A glutamate on a helix of the BRCT domain of Coprinopsis cinerea DNA ligase 4 lies at the heart of this site, cradled by the CDR2 loop of a nanobody. The effects on binding described here, like the structures, come from computation and have not been measured.

Target sequence: DPDVIFKHLCFYLDSPANAQRHGMATRPKYEAAITKSFEEVEKLIKDNGGKIVDLDEPKLTHVVLDKRDDSRRVELMKRTSKPRRRHLVLSDYIEACIDEGTLLDEEGESF

Starting nanobody: QVQLQESGGGLVQAGGSLRLSCAASERTFRHYSIGWFRQAPGREREFLAQISRLGVMTYYAESVKDRTTISRDNAKNTVYLEMNNLNADDTGIYFCAAERSRYPTSESEYDYWGQGTQVTVSS

Computed backbone of the complex, before any changes:
């Protein structure tokens, strides 16, 4: 297969449904809109060679948040800091990589 | 930086529709998420909708989601807001704004704002 931007990367999408499955608090404002947005983000990731995985996946590389409900940031960092640090990004990062045609730095740090 | 210009405002009859445009001449415009806001006299600015840079993700305020559509045409460097079934409460100044956040950091704000376009809904 040809190389694509997100080849070998595994993404967890912090949707309201996913947060509930993992016992994390959600914020009801914008839940429907965030859910719909993550459906589109999932398509973007898959269309560019990435995989969608659950939070406990050992090969997880990126945790994706919607900027309108990023309150779980600290809890996600704690749950995904071992055995390897994961990159915490907004959904906008996905589009930025596609727009620029390359995998961009996740601000130079994993958490 | 981008200089944003709204257009398409004016007088609209209740029950009617509006279509606003947000444009910039700078080619970097296509790399920004664009939000639409409005402000009625004496009230705080209210978020309406936002569209991501590639147009794949759209976000709508619950109060208007059933009658509002945001879209963009990056070839024309323009973002559109359509709103149907207008009523008097939709009267106000409508603004577009641009932001480019990619990372979860402390509070992220829109970097650039247009001057606004007046929409007045008559009965």
């Amino acid at each position: 297969d040809p190389d694509v931007i997100f080849k070998h990367l595994c993404f967890y999408l912090d949707s309201p449904a996913n947060a509930q499955r993992h016992g994390m608090a959600t914020r009801p404002k914008y839940e429907a809109a965030i859910t719909k947005s993550f459906e589109e983000v999932e398509k973007l990731i898959k269309d560019n060679g990435g995989k969608i995985v659950d939070l406990d996946e050992p090969k997880l590389t990126h945790v994706v948040l919607d900027k309108r409900d990023d309150s779980r940031r600290v809890e996600l960092m704690k749950r995904t800091s071992k055995p390897r640090r994961r990159h915490l990004v907004l959904s906008d990062y996905i589009e930025a990589c596609i727009d620029e045609g390359t995998l961009l730095d996740e601000e130079g740090e994993s958490f | 930086q981008v200089q944003l210009q709204e257009s398409g405002g004016g007088l609209v009859q209740a029950g009617g529709s509006l279509r606003l445009s947000c444009a910039a001449s700078e080619r970097t415009f296509r790399h920004y998420s664009i939000g639409w806001f409005r402000q009625a006299p004496g009230r705080e600015r209210e978020f309406l909708a936002q569209i991501s840079r590639l147009g794949v993700m759209t976000y709508y305020a619950e109060s208007v989601k059933d009658r509002t559509t945001i879209s963009r045409d990056n070839a024309k460097n323009t973002v559109y807001l359509e709103m149907n079934n207008l009523n008097a409460d939709d009267t106000g100044i409508y603004f577009c704004a641009a932001e480019r956040s990619r990372y979860p950091t402390s509070e992220s704000e829109y970097d650039y704002w247009g001057q606004g376009t007046q929409v007045t809904v008559s009965s």

Numbering runs sequentially along each chain, with no antibody scheme. The glutamate is target Glu95, which hydrogen-bonds to binder Ser52 and the backbone beyond it. CDR3 lies against target Val89, Leu90, Ala96 and an acidic loop. Each step makes substitutions in the nanobody and is compared with the running best.

## Step 1: Positions 59 and 103

Tyr59Lys with Tyr103Phe is predicted to be severely damaging. In CDR2, Tyr59 rests on target Arg68; in CDR3, Tyr103 hydrogen-bonds to the backbone of target Asp105. Lysine may be repelled by the arginine, and phenylalanine lacks a hydroxyl, but the variant cannot be placed reliably enough to check either idea.

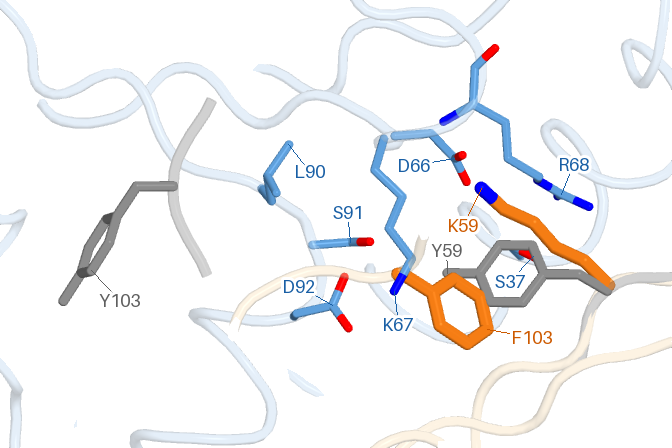
Tyr59Lys and Tyr103Phe overlaid on the earlier pose near target Arg68 and Leu90, with old side chains gray, new ones orange and target residues blue. Here and below, any dashes link polar atoms that lie close in one sampled model; only those that persist from model to model count as bonds in the text.

## Step 2: Positions 59 and 99

With Tyr59Arg and Glu99Gln, the modelled interaction gets much weaker. A positive charge again replaces the ring beside target Arg68, while CDR3 loses an acid that grazes target Lys67. Both changes plausibly suit this basic patch poorly, though no dependable pose emerges.

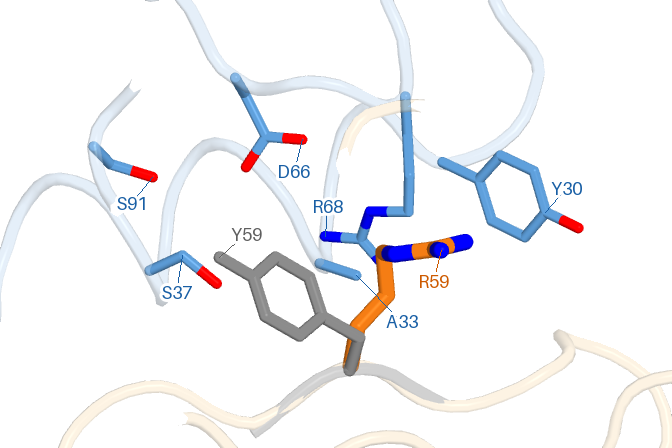
Tyr59Arg overlaid on the earlier pose near target Asp66 and Arg68.

## Step 3: Position 59

Tyr59Trp is predicted to be damaging. Tryptophan keeps target Arg68, reaches Lys67 and hydrogen-bonds to Asp66. However, binder Arg102 loses target Leu104, and binder Pro104 loses target Leu90, suggesting that the larger ring shifts CDR3.

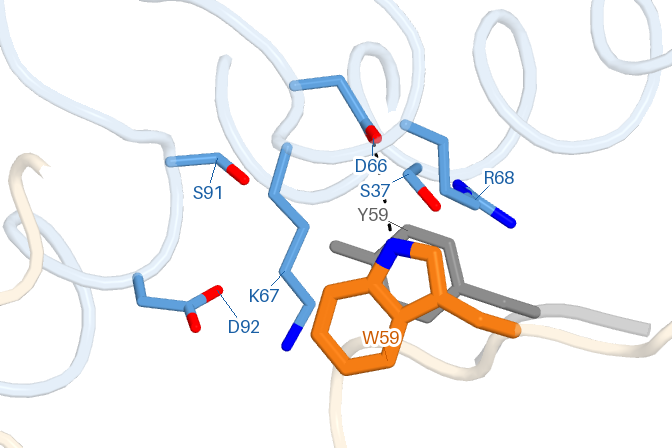
Tyr59Trp beside target Asp66, Lys67 and Arg68.

## Step 4: Positions 59 and 103

Combining Tyr59Thr and Tyr103Phe makes the modelled interaction weaker, and leaves the pose uncertain. Threonine may be too short to cover target Arg68, or the missing hydroxyl at 103 may matter. The starting design remains the running best.

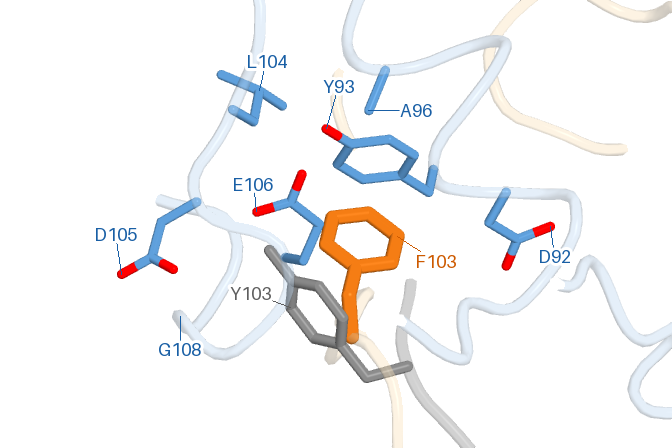
Tyr103Phe near target Tyr93, Asp105 and Glu106.

## Step 5: Positions 53 and 109

Arg53Leu with Glu109Arg is predicted to be advantageous, and both carry forward. In CDR2, leucine still lies against target Glu95 and Asp99, but this model lacks the arginine's salt bridge to Asp99 and backbone bond to Glu95. Binder position 109 has no stable contact before or after. The contacts therefore do not explain the gain.

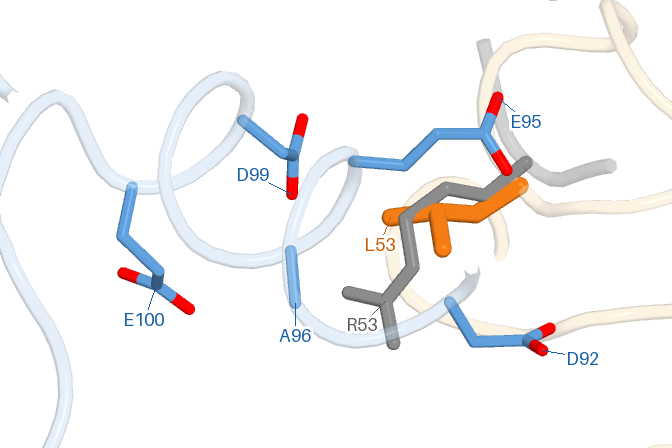
Arg53Leu beside target Glu95, Ala96 and Asp99.

## Step 6: Position 55

After Gly55Asn, the modelled interaction is weaker. Either residue only brushes target Glu95, but binder Leu53 now loses its packing on target Glu95 and Asp99. Glycine's backbone freedom may help shape this CDR2 turn.

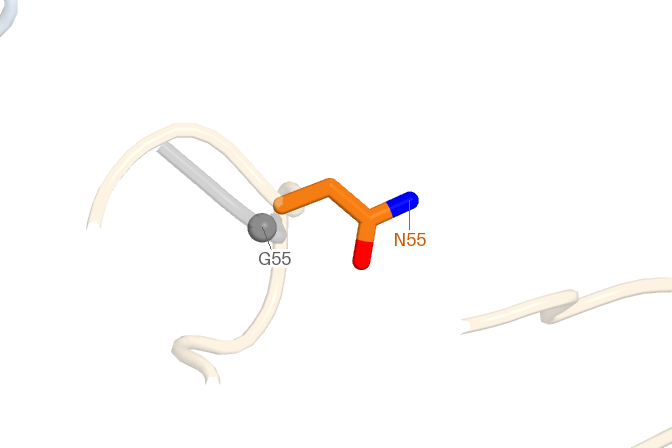
Gly55Asn, with no target residue close enough to draw.

## Step 7: Position 103

The prediction for Tyr103Leu is damaging. In the running best, tyrosine spreads across target Val89, Tyr93 and Glu106 to Gly108, and bonds to the Asp105 backbone. Leucine retains only Glu106, probably because it has neither the broad ring nor the hydroxyl.

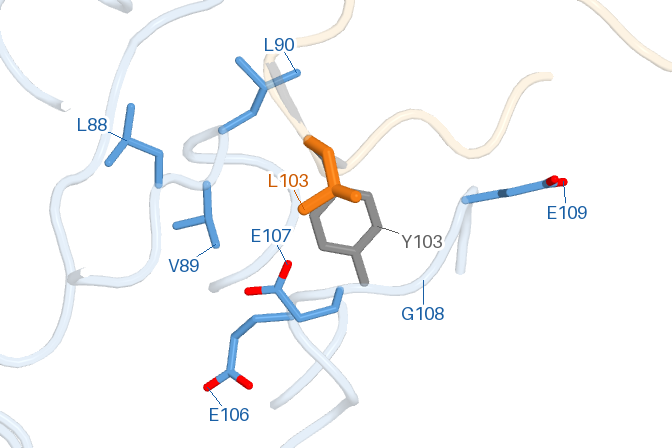
Tyr103Leu near target Val89, Glu106 and Glu107.

## Step 8: Position 108

Ser108Pro is predicted to be tolerated, without displacing the running best. Neither residue at this CDR3 position holds a target contact. Binder Glu99 moves near the like-charged target Asp92, at no evident net cost.

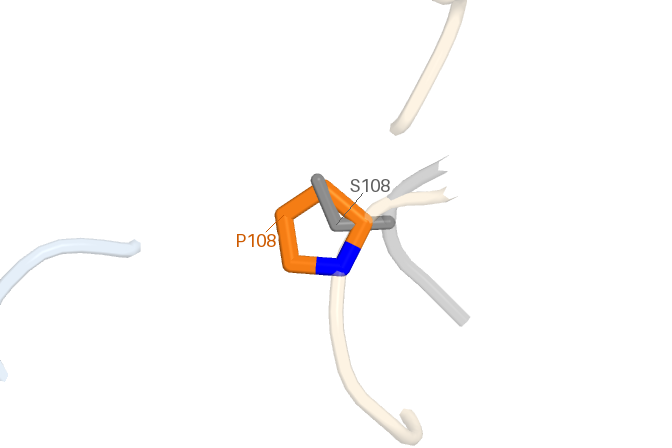
Ser108Pro, with no target residue within drawing range.

## Step 9: Positions 102 and 106

With Arg102Leu and Ser106Arg, the modelled interaction gets stronger, and the pair joins the running best. Leu102 preserves the backbone-to-backbone bond with target Leu90 and the packing on Tyr93 and Ala96, and adds Asp92. Binder Arg106 makes no lasting contact, while binder Arg100 gains a salt bridge to target Glu100. Leucine plausibly suits this partly nonpolar surface, though its contribution is not isolated.

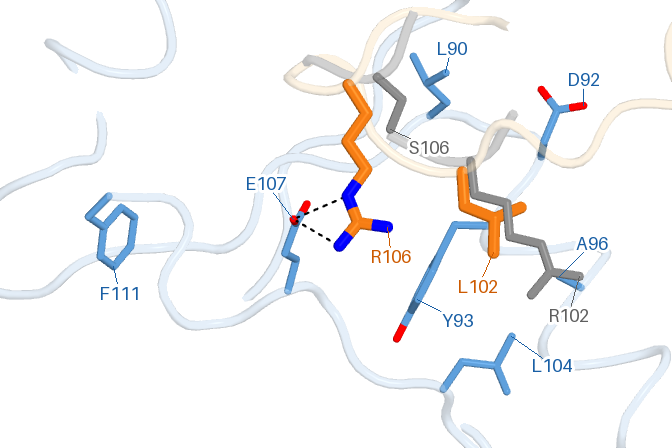
Arg102Leu and Ser106Arg with target Leu90, Tyr93, Ala96 and Glu107.

## Step 10: Positions 28 and 102

Thr28Ser together with Leu102Val is predicted to be damaging. Position 28, in CDR1, stays clear of the target. Valine keeps the bond to target Leu90 but falls short of Ala96, and binder Ser33 loses its bond to target Asp92. New contacts elsewhere apparently fail to compensate.

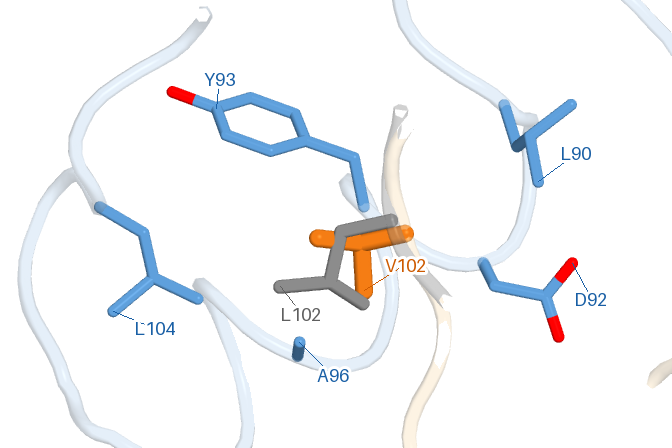
Leu102Val beside target Leu90, Tyr93 and Ala96.

## Step 11: Position 107

Glu107Gly leaves the modelled interaction essentially unchanged and is not carried forward. This CDR3 position has no persistent target contact in either form, which probably explains why its side chain is dispensable.

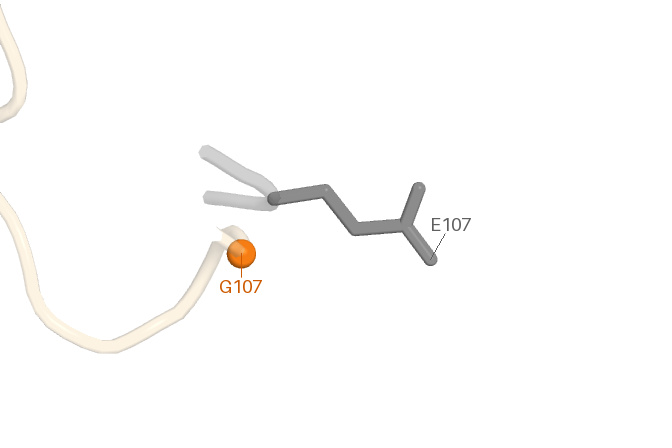
Glu107Gly, with no target residue near enough to show.

## Step 12: Positions 102 and 103

The modelled interaction becomes far weaker with Leu102Ala and Tyr103Met. Alanine loses target Ala96 and the backbone bond to Leu90. Methionine merely skims the surface and lacks tyrosine's bond to target Asp105. Neighbouring anchors loosen together, so their costs cannot be separated.

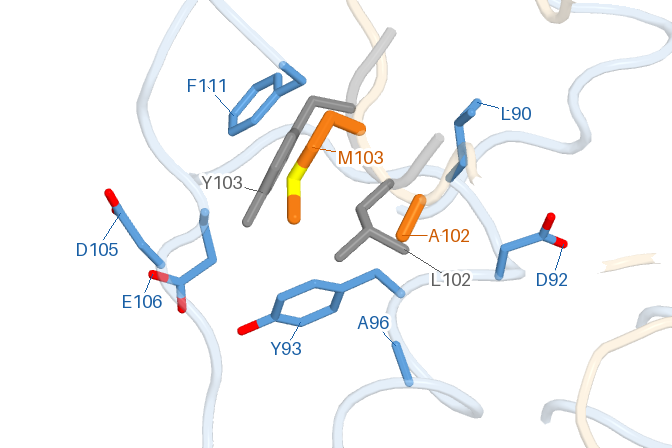
Leu102Ala and Tyr103Met near target Leu90, Tyr93 and Asp105.

## Step 13: Positions 99 and 102

Glu99Arg with Leu102Arg is predicted to be highly damaging, and yields no trustworthy pose. In the running best, binder Glu99 forms a salt bridge with target Lys67, which arginine would turn into repulsion. Earlier designs accommodate Arg102, so the charge reversal is the likelier cause, although giving up leucine may contribute.

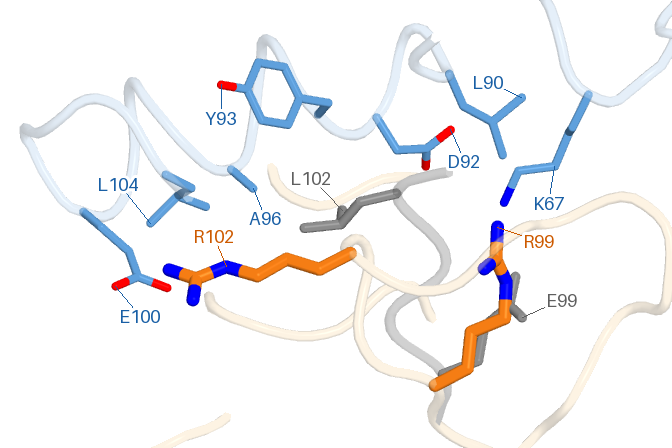
Glu99Arg and Leu102Arg overlaid on the earlier pose near target Lys67, Tyr93 and Ala96.

## Step 14: Position 100

Arg100Lys makes the modelled interaction weaker. The binder's arginine forms a salt bridge with target Glu100, which lysine scarcely reaches. As charge is conserved, arginine's length and forked tip seem to matter.

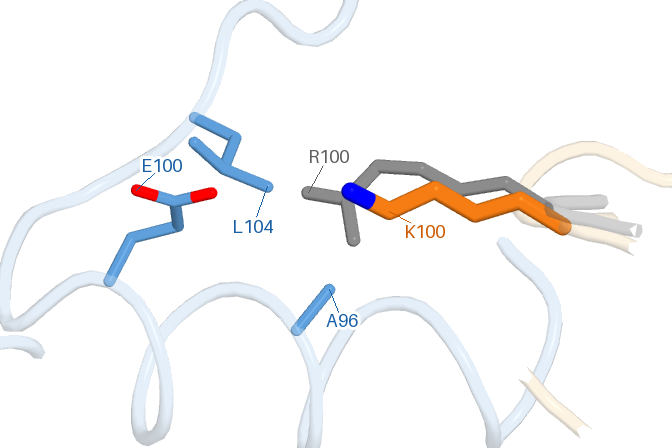
Arg100Lys near target Ala96 and Glu100.

## Step 15: Positions 52 and 104

Ser52His with Pro104Glu is predicted to be very damaging, with no reliable placement on the target. Histidine may be too bulky where serine bonds to target Glu95. Glutamate brings charge to where proline nestles against target Arg73, Leu88, Val89 and Leu90, a largely nonpolar patch. Either could be responsible.

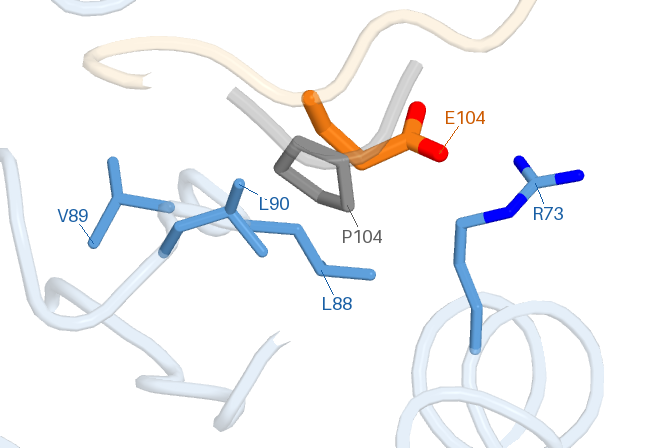
Pro104Glu beside target Arg73, Leu88, Val89 and Leu90.

## Step 16: Position 102

With Leu102Ile alone, the modelled interaction gets much weaker. Isoleucine keeps the backbone bond to target Leu90 and packs on Asp92 and Tyr93, but, like valine, misses Ala96. Branching close to the backbone seems a poor fit, although the contacts do not explain why this loss exceeds that in step 10.

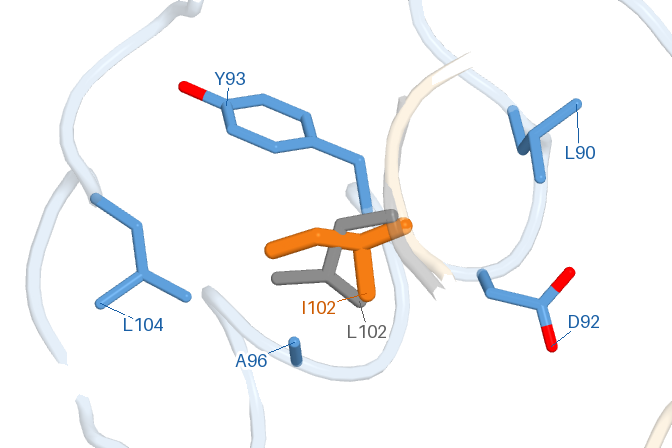
Leu102Ile beside target Asp92, Tyr93 and Ala96.

## Step 17: Position 101

Ser101His is predicted to be advantageous and enters the running best. Serine only grazes target Lys67, Leu90 and Asp92, whereas histidine settles against Leu90. Its ring probably covers nonpolar surface that serine leaves exposed.

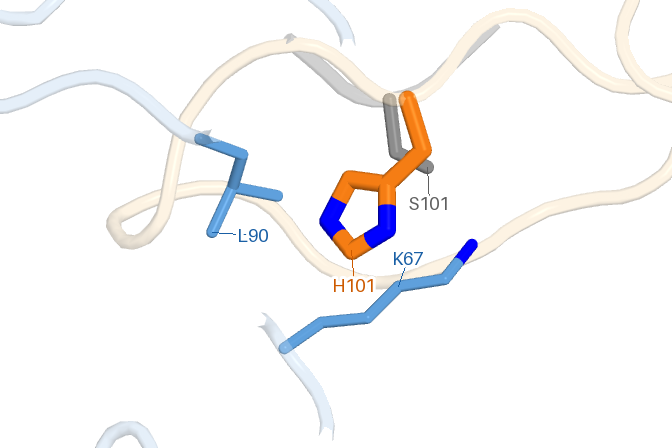
Ser101His near target Lys67 and Leu90.

## Step 18: Positions 59 and 106

Tyr59Met with Arg106Phe is predicted to be tolerated, and the running best stands. Methionine keeps target Arg68 but loses Lys67. Phenylalanine packs on target Gly108 and Glu109, where arginine only brushes Glu107. Binder Val56 gains a backbone bond to target Ser37 as binder Leu53 loses packing, so gains and losses may cancel.

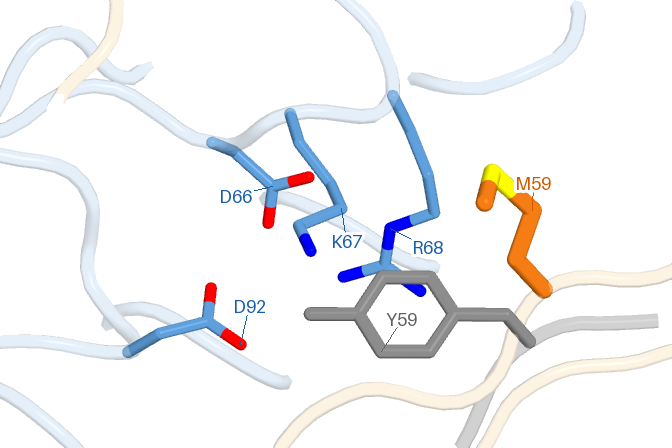
Tyr59Met near target Lys67 and Arg68.

## Step 19: Positions 54 and 102

Leu54Val and Leu102Ser together leave the modelled interaction far weaker, without a credible pose. In the running best, Leu54 packs on target Glu95 and Ile98, and Leu102 on target Asp92, Tyr93 and Ala96. Shortening both plausibly loosens CDR2 and CDR3 at once.

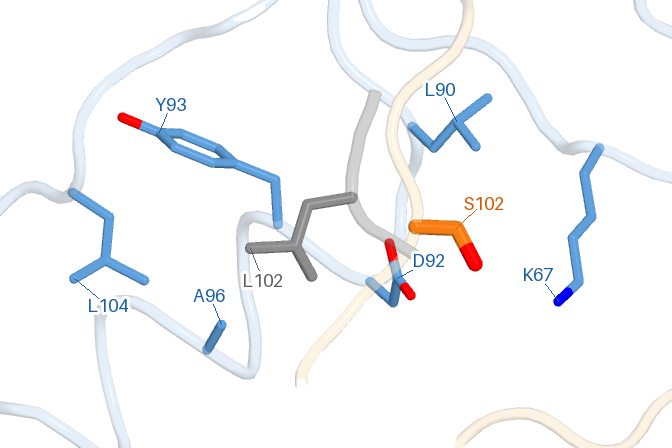
Leu102Ser near target Leu90, Tyr93 and Ala96.

## What the target wants

The overall best is the design from step 17, carrying Arg53Leu, Ser101His, Arg102Leu, Ser106Arg and Glu109Arg. Its modelled interaction is much stronger than the starting nanobody's, and its interface is predicted with confidence.

Final sequence: QVQLQESGGGLVQAGGSLRLSCAASERTFRHYSIGWFRQAPGREREFLAQISLLGVMTYYAESVKDRTTISRDNAKNTVYLEMNNLNADDTGIYFCAAERHLYPTRESRYDYWGQGTQVTVSS

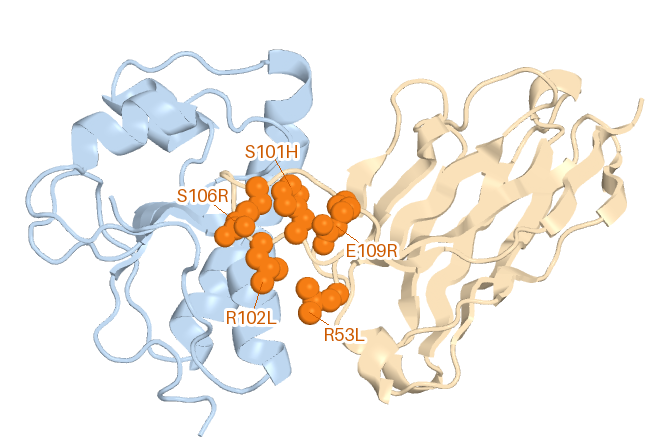
The final complex, with the target pale blue, the binder pale orange and side chains that differ from the start as orange spheres.

The predictions favor a CDR2 that wraps target Glu95, with binder Ser52 and the backbone of Leu53 and Leu54 supplying hydrogen bonds, and glycine at 55. At binder position 59, tyrosine suits target Arg68; methionine is tolerated alongside Phe106, and tryptophan is disfavored.

In CDR3, they favor binder Glu99 opposite target Lys67, binder Arg100 opposite target Glu100, and binder His101 on target Leu90. Binder position 102 does best as leucine, reaching target Ala96 while its backbone pairs with Leu90. Binder Tyr103 supplies a broad ring and a bond to target Asp105, and binder Pro104 covers the strand at target Leu88 to Leu90. Binder positions 107 and 108 appear permissive.

The predictions argue against short or beta-branched residues at binder position 102, aliphatic replacements for Tyr103 and lysine at 100. On the less certain evidence of paired substitutions, they also disfavor positive charge at binder positions 59 and 99, facing the target's basic patch.